# Fitting an antibody to holo-[acyl-carrier-protein] synthase

This site on holo-[acyl-carrier-protein] synthase, from unclassified Bacillota, mixes acidic and basic side chains with hydrophobic ones across helices and loops. A binder must cover the oily surface while compensating the polar groups for the water they lose.

Target sequence: MIGVDIIKISRVYNLQDDFPERILSSDEYKRYLSFEDEENKARFLATRWASKEAYVKASGNKTIDFRKISVMSDESGRPHLYVNGKECGEVSLSHDGYAIAVVLIKE

Starting antibody Fv: VH: QVQLQQPGAELVKPGASVKLSCKASGYAFTNHGINWVKQRPGQGLEWIGNVRHSPSGKNYNEKFKNKATLTVDTSSSTAYMQLSSLTSDDSAFYYCVRRLLEEGYYWGQGTLVTVSA VL: EIVMTQAAPSVPVTPGESVSISCRSSKSQNPRLDNGHSNWFLQRPGQSPQLLIYRDSDRASGVPDRFSGSGSETAFTLRTSRVEAEDVGVYYCMQSDMTGFTFGSGTKLELK

Computed backbone of the complex, before any changes:
């Protein structure tokens, strides 16, 4: 199953102050806080938000807590999708004013 | 321990502006926002808006977007709310409120603003 | 626009009674975003609001275990067993979502 989602990056500036804590896994949140500039923070948040929405579309799991989903890059910069600590499917990210994420889950 | 310090009272004249302060301690101020809440004496609670530093953002209740201006000063760990063009309807307690997702909500003691000729 | 409704503006009680206070939201929860949970505050006379319950059922630090919260979707309940004199005040429910806070109108708990 394949899922796709797109998020306008500027939307993250108009959300509640605790939104990153509501949706990011602990590993993602540590990475998020490590960015020094707002553009990188906003982009990271928007791409991870889009990834988790794409996962919902691909998996059909509409009630999963987004903090149980982790999208982290390896040393080569390639993103990997983890759900409840276990690598799941494939994910690809892109951005240019918008963040887009594609998730593929094999059955 | 999280603490939000607010001055106890402000007496102001109609048509003036007032800038209310909320000094935070006991947490990492720059990664969390401050919410503001209005309560007229004997009445309910109204959310005004929130403000945070990183990423920089402000979010207002539509009712208050032309009345209140929210700012932060990270060097002093202080959030501010300026109320403009004051009328008697603005006489109220004003609270700052911090949310911590895993711990809930912390309230300041409130500032009583009295608009009197 | 979210609307939080507390149908009862006051509830008279006798010390030692059990009481429930209800709250209803016009917007359902979104568990994916950890969003739309009910929160409960007590405002005693002359004081700022004090958190009792957050995320529907989690008791805040220092709150006696006679307070409990329950509910889901759009219907929420605060219960207190064995009411004490210090429990007098106005109880507010609140729902937080991606855009802000919405408070109920309040329910005053009064001794009779």

All structures and changes in binding described here were computed, not measured. Antibody residues carry H: or L: for the heavy or light chain, and unprefixed residues belong to the target. Numbering is sequential along each chain and follows no antibody scheme. Each mutant was built from and compared with the baseline, the best design up to that point.

## 1. H:Arg99 to Asp

H:Arg99, in CDR-H3, formed a salt bridge with Asp18 but also lay near the positive Arg22. The Asp variant was predicted to lose affinity. It could not be placed reliably on the target, plausibly because attraction to Asp18 had become repulsion.

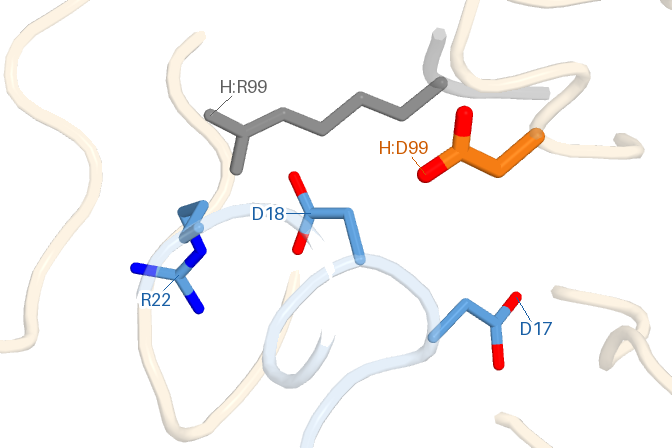
H:Arg99 to Asp, with the old side chain gray, the new one orange, and target residues Asp17, Asp18 and Arg22 blue. The close-ups each come from a single predicted structure, whose polar contacts are dashed; some don't hold up in repeat predictions, and the text doesn't count them.

## 2. H:His32 to Asn and H:Ser56 to Lys

H:His32 in CDR-H1 grazed Asp17 and Glu21, while H:Ser56 in CDR-H2 hydrogen-bonded to Glu38 through its backbone. Per the model, the pair probably left recognition intact. The contacts stayed the same, suggesting that neither side chain mattered much, and the baseline was kept.

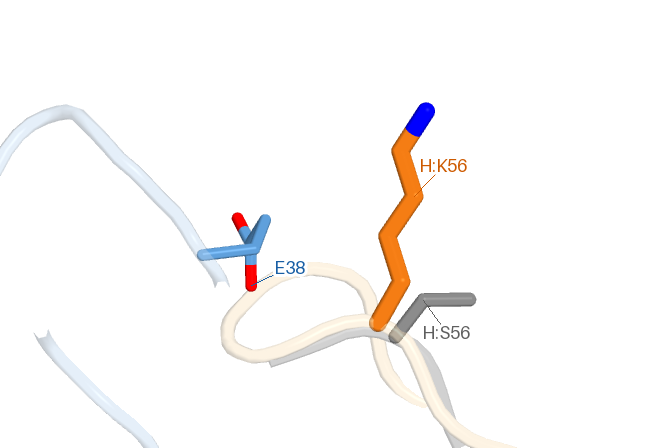
H:Ser56 to Lys beside Glu38.

## 3. L:Met98 to Glu

L:Met98, in CDR-L3, rested against Leu15, Phe19 and Trp49 and shared a backbone-to-backbone hydrogen bond with Gln16. The computed outcome was a gain in binding, and this mutant became the baseline.

Glu kept all but the Trp49 contact. Elsewhere, H:Lys58 gained a backbone bond with Tyr13, while L:Asn35 and L:Ser96 lost hydrogen bonds to Arg22. These mixed changes did not readily explain the gain.

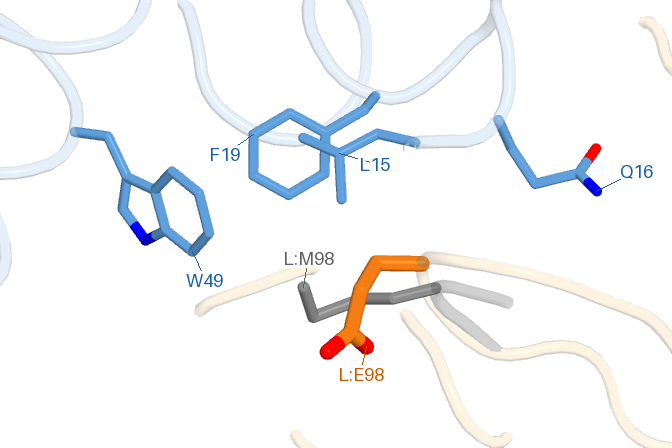
L:Met98 to Glu among Leu15, Gln16, Phe19 and Trp49.

## 4. H:Ser54 to Asn and L:Ser96 to Arg

H:Ser54 in CDR-H2 hydrogen-bonded to Lys41, whereas L:Ser96 in CDR-L3 now had no stable target partner. With these substitutions, modelled binding got worse.

H:Asn54 only brushed Glu38 and Lys41. L:Arg96 formed a salt bridge with Asp18 but pressed against Arg22. The lost hydrogen bond or the neighbouring positive charges could have been responsible.

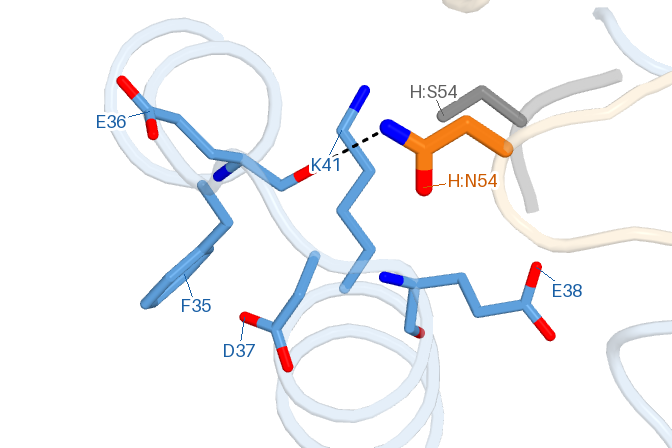
H:Ser54 to Asn near Phe35, Glu36, Asp37, Glu38 and Lys41.

## 5. H:Gly33 to Ser

The backbone of H:Gly33, in CDR-H1, hydrogen-bonded to Asp17. The Ser variant suffered a large loss of predicted affinity. No dependable binding arrangement emerged. This close approach may need glycine's small size or unusual backbone freedom.

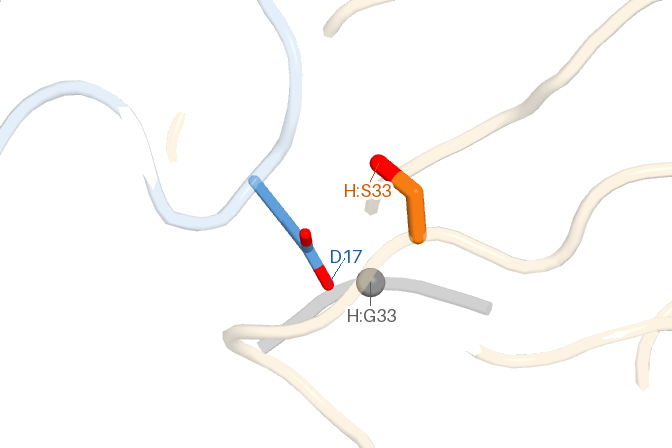
H:Gly33 to Ser beside Asp17.

## 6. L:Ser96 to Val

L:Ser96 made no lasting target contact in the baseline. According to the model, Val probably impaired recognition. It merely grazed Gln16, so the contacts left the loss unexplained, although a small polar residue might suit the loop better than either Val or Arg.

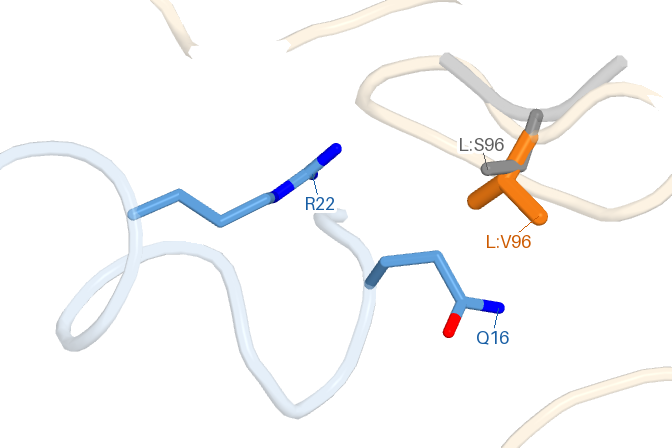
L:Ser96 to Val with Gln16 and Arg22.

## 7. L:Asp97 to Gly

L:Asp97, in CDR-L3, touched Gln16 only lightly. The predicted outcome of Gly was a loss of binding.

Its backbone bonded to Gln16, and H:Glu102 gained a salt bridge with Arg67. However, the heavy chain lost the bond from H:Asn35 to Gln16 and contacts with Tyr13. A more flexible loop may have shifted the wider fit.

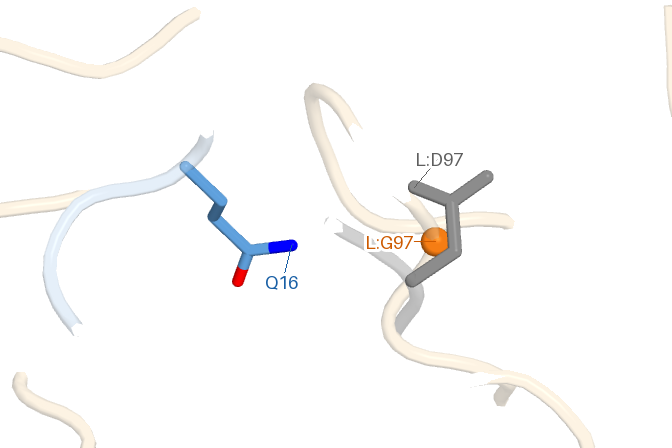
L:Asp97 to Gly beside Gln16.

## 8. L:Asp97 to Tyr

The same Asp, at the edge of Gln16, was next replaced by an aromatic residue. Here, computed binding got much worse, and the complex could not be modelled with confidence. Together with the Gly result, this suggested that Asp supported the loop's shape despite making little target contact.

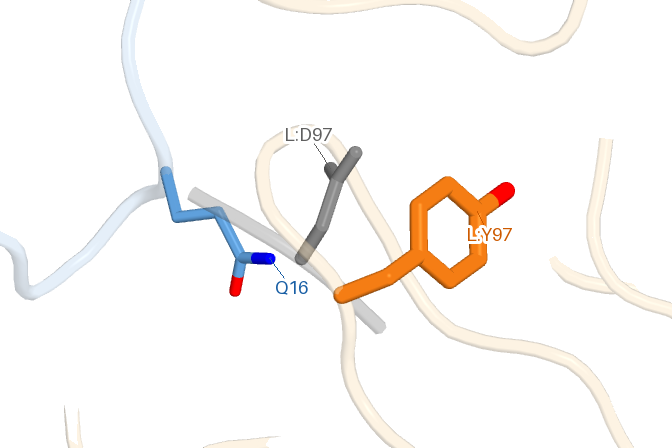
L:Asp97 to Tyr beside Gln16.

## 9. H:Ser56 to Asn and L:Thr99 to Ile

Both original residues made hydrogen bonds through their backbones, H:Ser56 to Glu38 and L:Thr99, in CDR-L3, to Gln16. The double variant lost predicted affinity.

H:Asn56 kept its bond, but L:Ile99 only skimmed Asn14, Leu15 and Gln16, and L:Pro31 came away from Thr63. Ile seemed the likelier cause, though it was never tested alone.

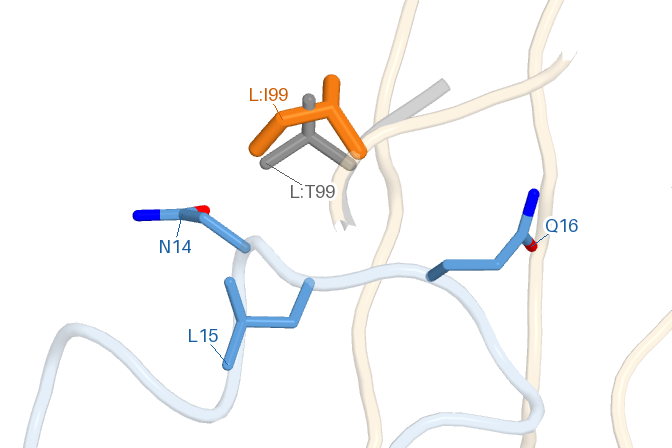
L:Thr99 to Ile with Asn14, Leu15 and Gln16.

## 10. H:Gly33 to Ser and L:Thr99 to Ile

In the baseline, the backbones of these residues bonded to Asp17 and Gln16, respectively. Per the model, the pair probably impaired recognition severely, and the antibody's placement became uncertain. Ser at H:33 had done comparable harm alone, so the contribution of Ile remained unclear.

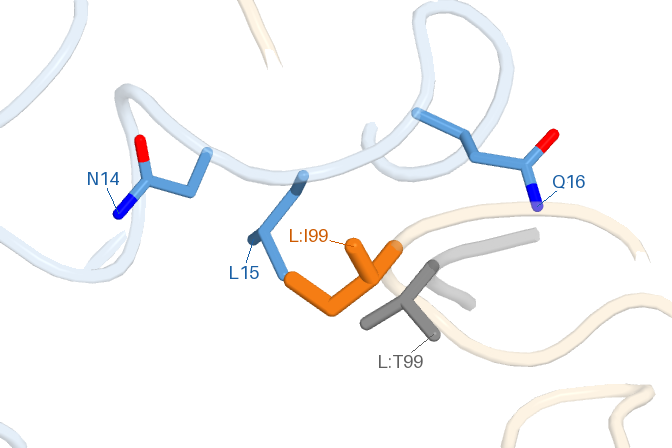
L:Thr99 to Ile in this pairing, near Asn14, Leu15 and Gln16.

## 11. H:Ser54 to Gly

This substitution removed the hydroxyl that bonded to Lys41. The modelled outcome was a loss of binding.

Gly found no consistent partner, H:Arg52 lost its bond to the Val12 backbone, and both H:Arg52 and H:Pro55 stopped packing against Tyr13. Since Asn had also lost the Lys41 bond, serine may have helped to anchor CDR-H2.

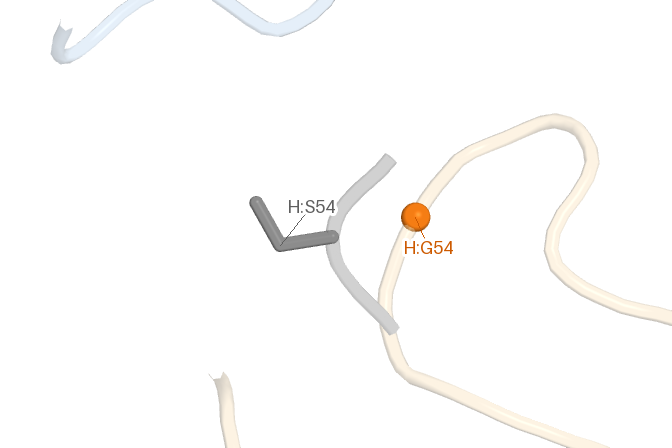
H:Ser54 to Gly, with the old binder overlaid on the new pose and no target residue close enough to draw.

## 12. L:Pro31 to Tyr

L:Pro31, in CDR-L1, lay against Thr63. With Tyr there, predicted binding got far worse. The model settled on no convincing complex. Proline's compact ring restricts the backbone and may have held the loop in shape.

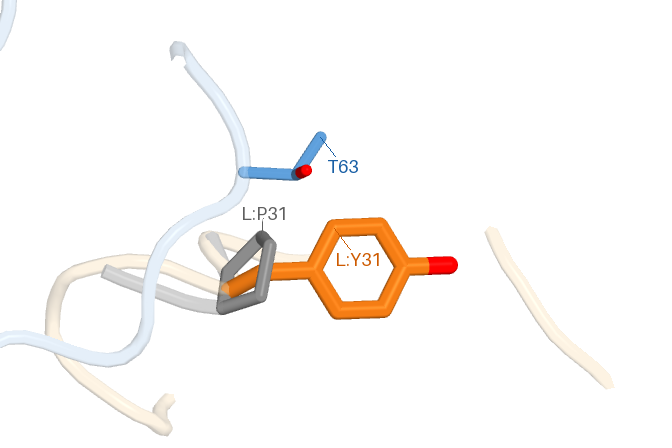
L:Pro31 to Tyr beside Thr63.

## 13. H:Arg52 to Lys

H:Arg52, in CDR-H2, hydrogen-bonded to the backbones of Val12, Tyr13 and Leu15 and leaned on Tyr13, Leu15 and Asp17. The Lys variant gained greatly in predicted affinity and became the baseline.

Lys kept those hydrogen bonds. H:Arg98 gained a salt bridge with Asp17, H:Arg99 packed against Arg22 and L:Leu33 reached Ile23, although H:Lys58 lost its Tyr13 bond. The smaller ammonium group may have satisfied the same carbonyls while letting other loops settle closer.

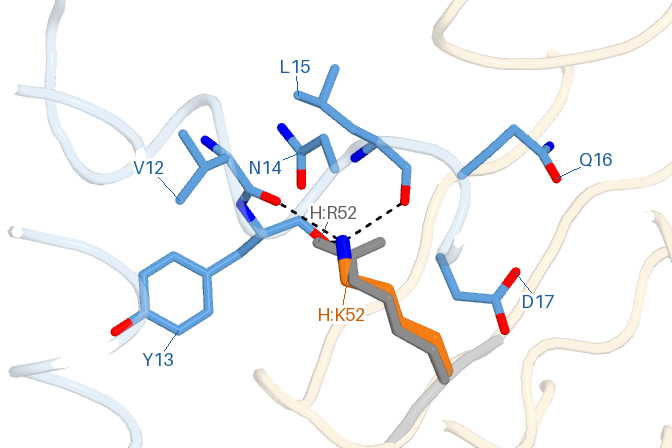
H:Arg52 to Lys along the target stretch from Val12 to Asp17.

## 14. L:Leu33 to Tyr and L:Asp34 to Asn

In CDR-L1, L:Leu33 sat among Phe19, Ile23, Trp49 and Phe66, while L:Asp34 formed salt bridges with Arg22 and Arg67. Per the model, the pair probably enhanced recognition, and both substitutions were carried forward.

Tyr kept the hydrophobic contacts and added hydrogen bonds to Trp49 and Glu53, while L:Arg32 lost its salt bridge with Glu53. Asn hydrogen-bonded to Asp65, Arg67 and the Arg22 backbone. A ring tipped with a hydroxyl plausibly suited an oily pocket with polar edges, and a neutral amide could serve both acidic and basic neighbours. Neither substitution could be credited alone.

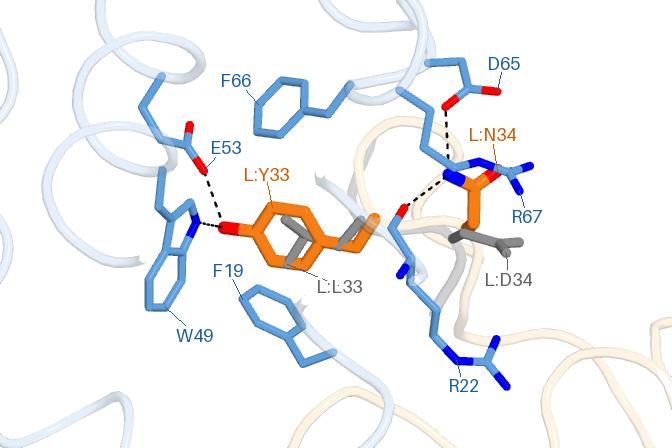
L:Leu33 to Tyr and L:Asp34 to Asn among Phe19, Arg22, Trp49, Glu53, Asp65, Phe66 and Arg67.

## 15. L:Pro31 to Leu

L:Pro31 still rested on Thr63. The computed outcome of Leu was a large loss of binding. It made only glancing contact with Thr63, Ile64 and Asp65, and heavy-chain contacts rearranged, with H:Leu101 leaving Arg22. As with Tyr, hydrophobic bulk apparently could not replace proline's geometry.

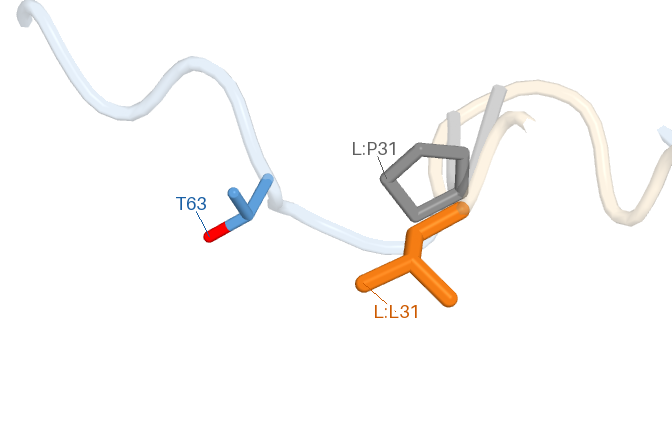
L:Pro31 to Leu beside Thr63.

## 16. L:Pro31 to Asp and L:Glu98 to Leu

L:Pro31 touched Thr63, while L:Glu98 contacted Leu15, Phe19 and the Gln16 backbone. For this pair, predicted binding got much worse.

L:Asp31 had no persistent target contact, and L:Leu98 kept Gln16 and Phe19 but lost Leu15. The earlier proline mutants suggested that its removal could account for the loss, though Leu may have contributed.

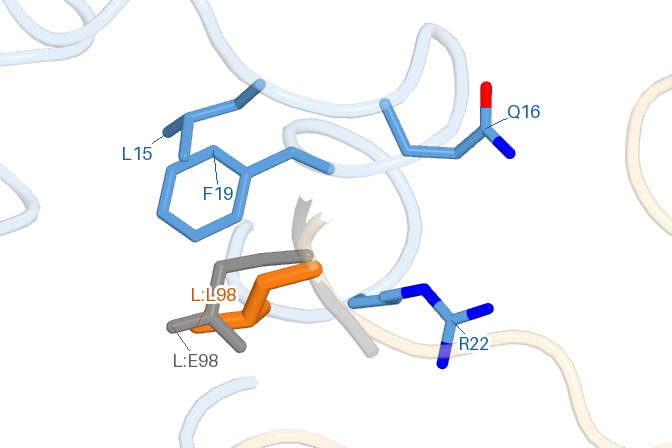
L:Glu98 to Leu with Leu15, Gln16, Phe19 and Arg22.

## What this target wants from a binder

The best design was mutant 14, predicted to bind far better than the start, with a confidently modelled interface. It combined L:Met98 to Glu, H:Arg52 to Lys, L:Leu33 to Tyr and L:Asp34 to Asn.

Final sequence: VH: QVQLQQPGAELVKPGASVKLSCKASGYAFTNHGINWVKQRPGQGLEWIGNVKHSPSGKNYNEKFKNKATLTVDTSSSTAYMQLSSLTSDDSAFYYCVRRLLEEGYYWGQGTLVTVSA VL: EIVMTQAAPSVPVTPGESVSISCRSSKSQNPRYNNGHSNWFLQRPGQSPQLLIYRDSDRASGVPDRFSGSGSETAFTLRTSRVEAEDVGVYYCMQSDETGFTFGSGTKLELK

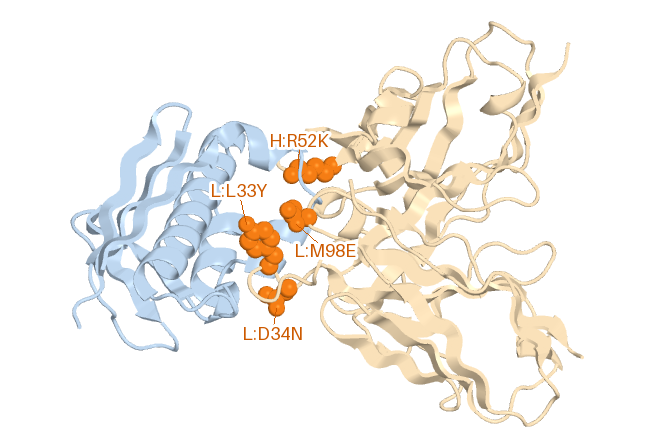
The final complex, with the target pale blue, the binder pale orange and side chains that differ from the start as orange spheres.

Along the target stretch from Val12 to Phe19, the predictions favored Lys at H:52 to donate hydrogen bonds to backbone carbonyls, Gly at H:33 beside Asp17, Arg at H:99 opposite Asp18, and Glu at L:98 against Leu15 and Phe19. Nearby, they favored a serine hydroxyl at H:54 for Lys41. In CDR-L1, they favored Pro at L:31 against Thr63, along with the pairing of Tyr at L:33 in the aromatic pocket and neutral Asn at L:34 among mixed charges.

The predictions argued against reversing the charge at H:99, enlarging H:Gly33 or replacing L:Pro31. They also favored retaining L:Ser96, L:Asp97 and, less certainly, L:Thr99, whose side chains may support the fit despite little direct contact with the target.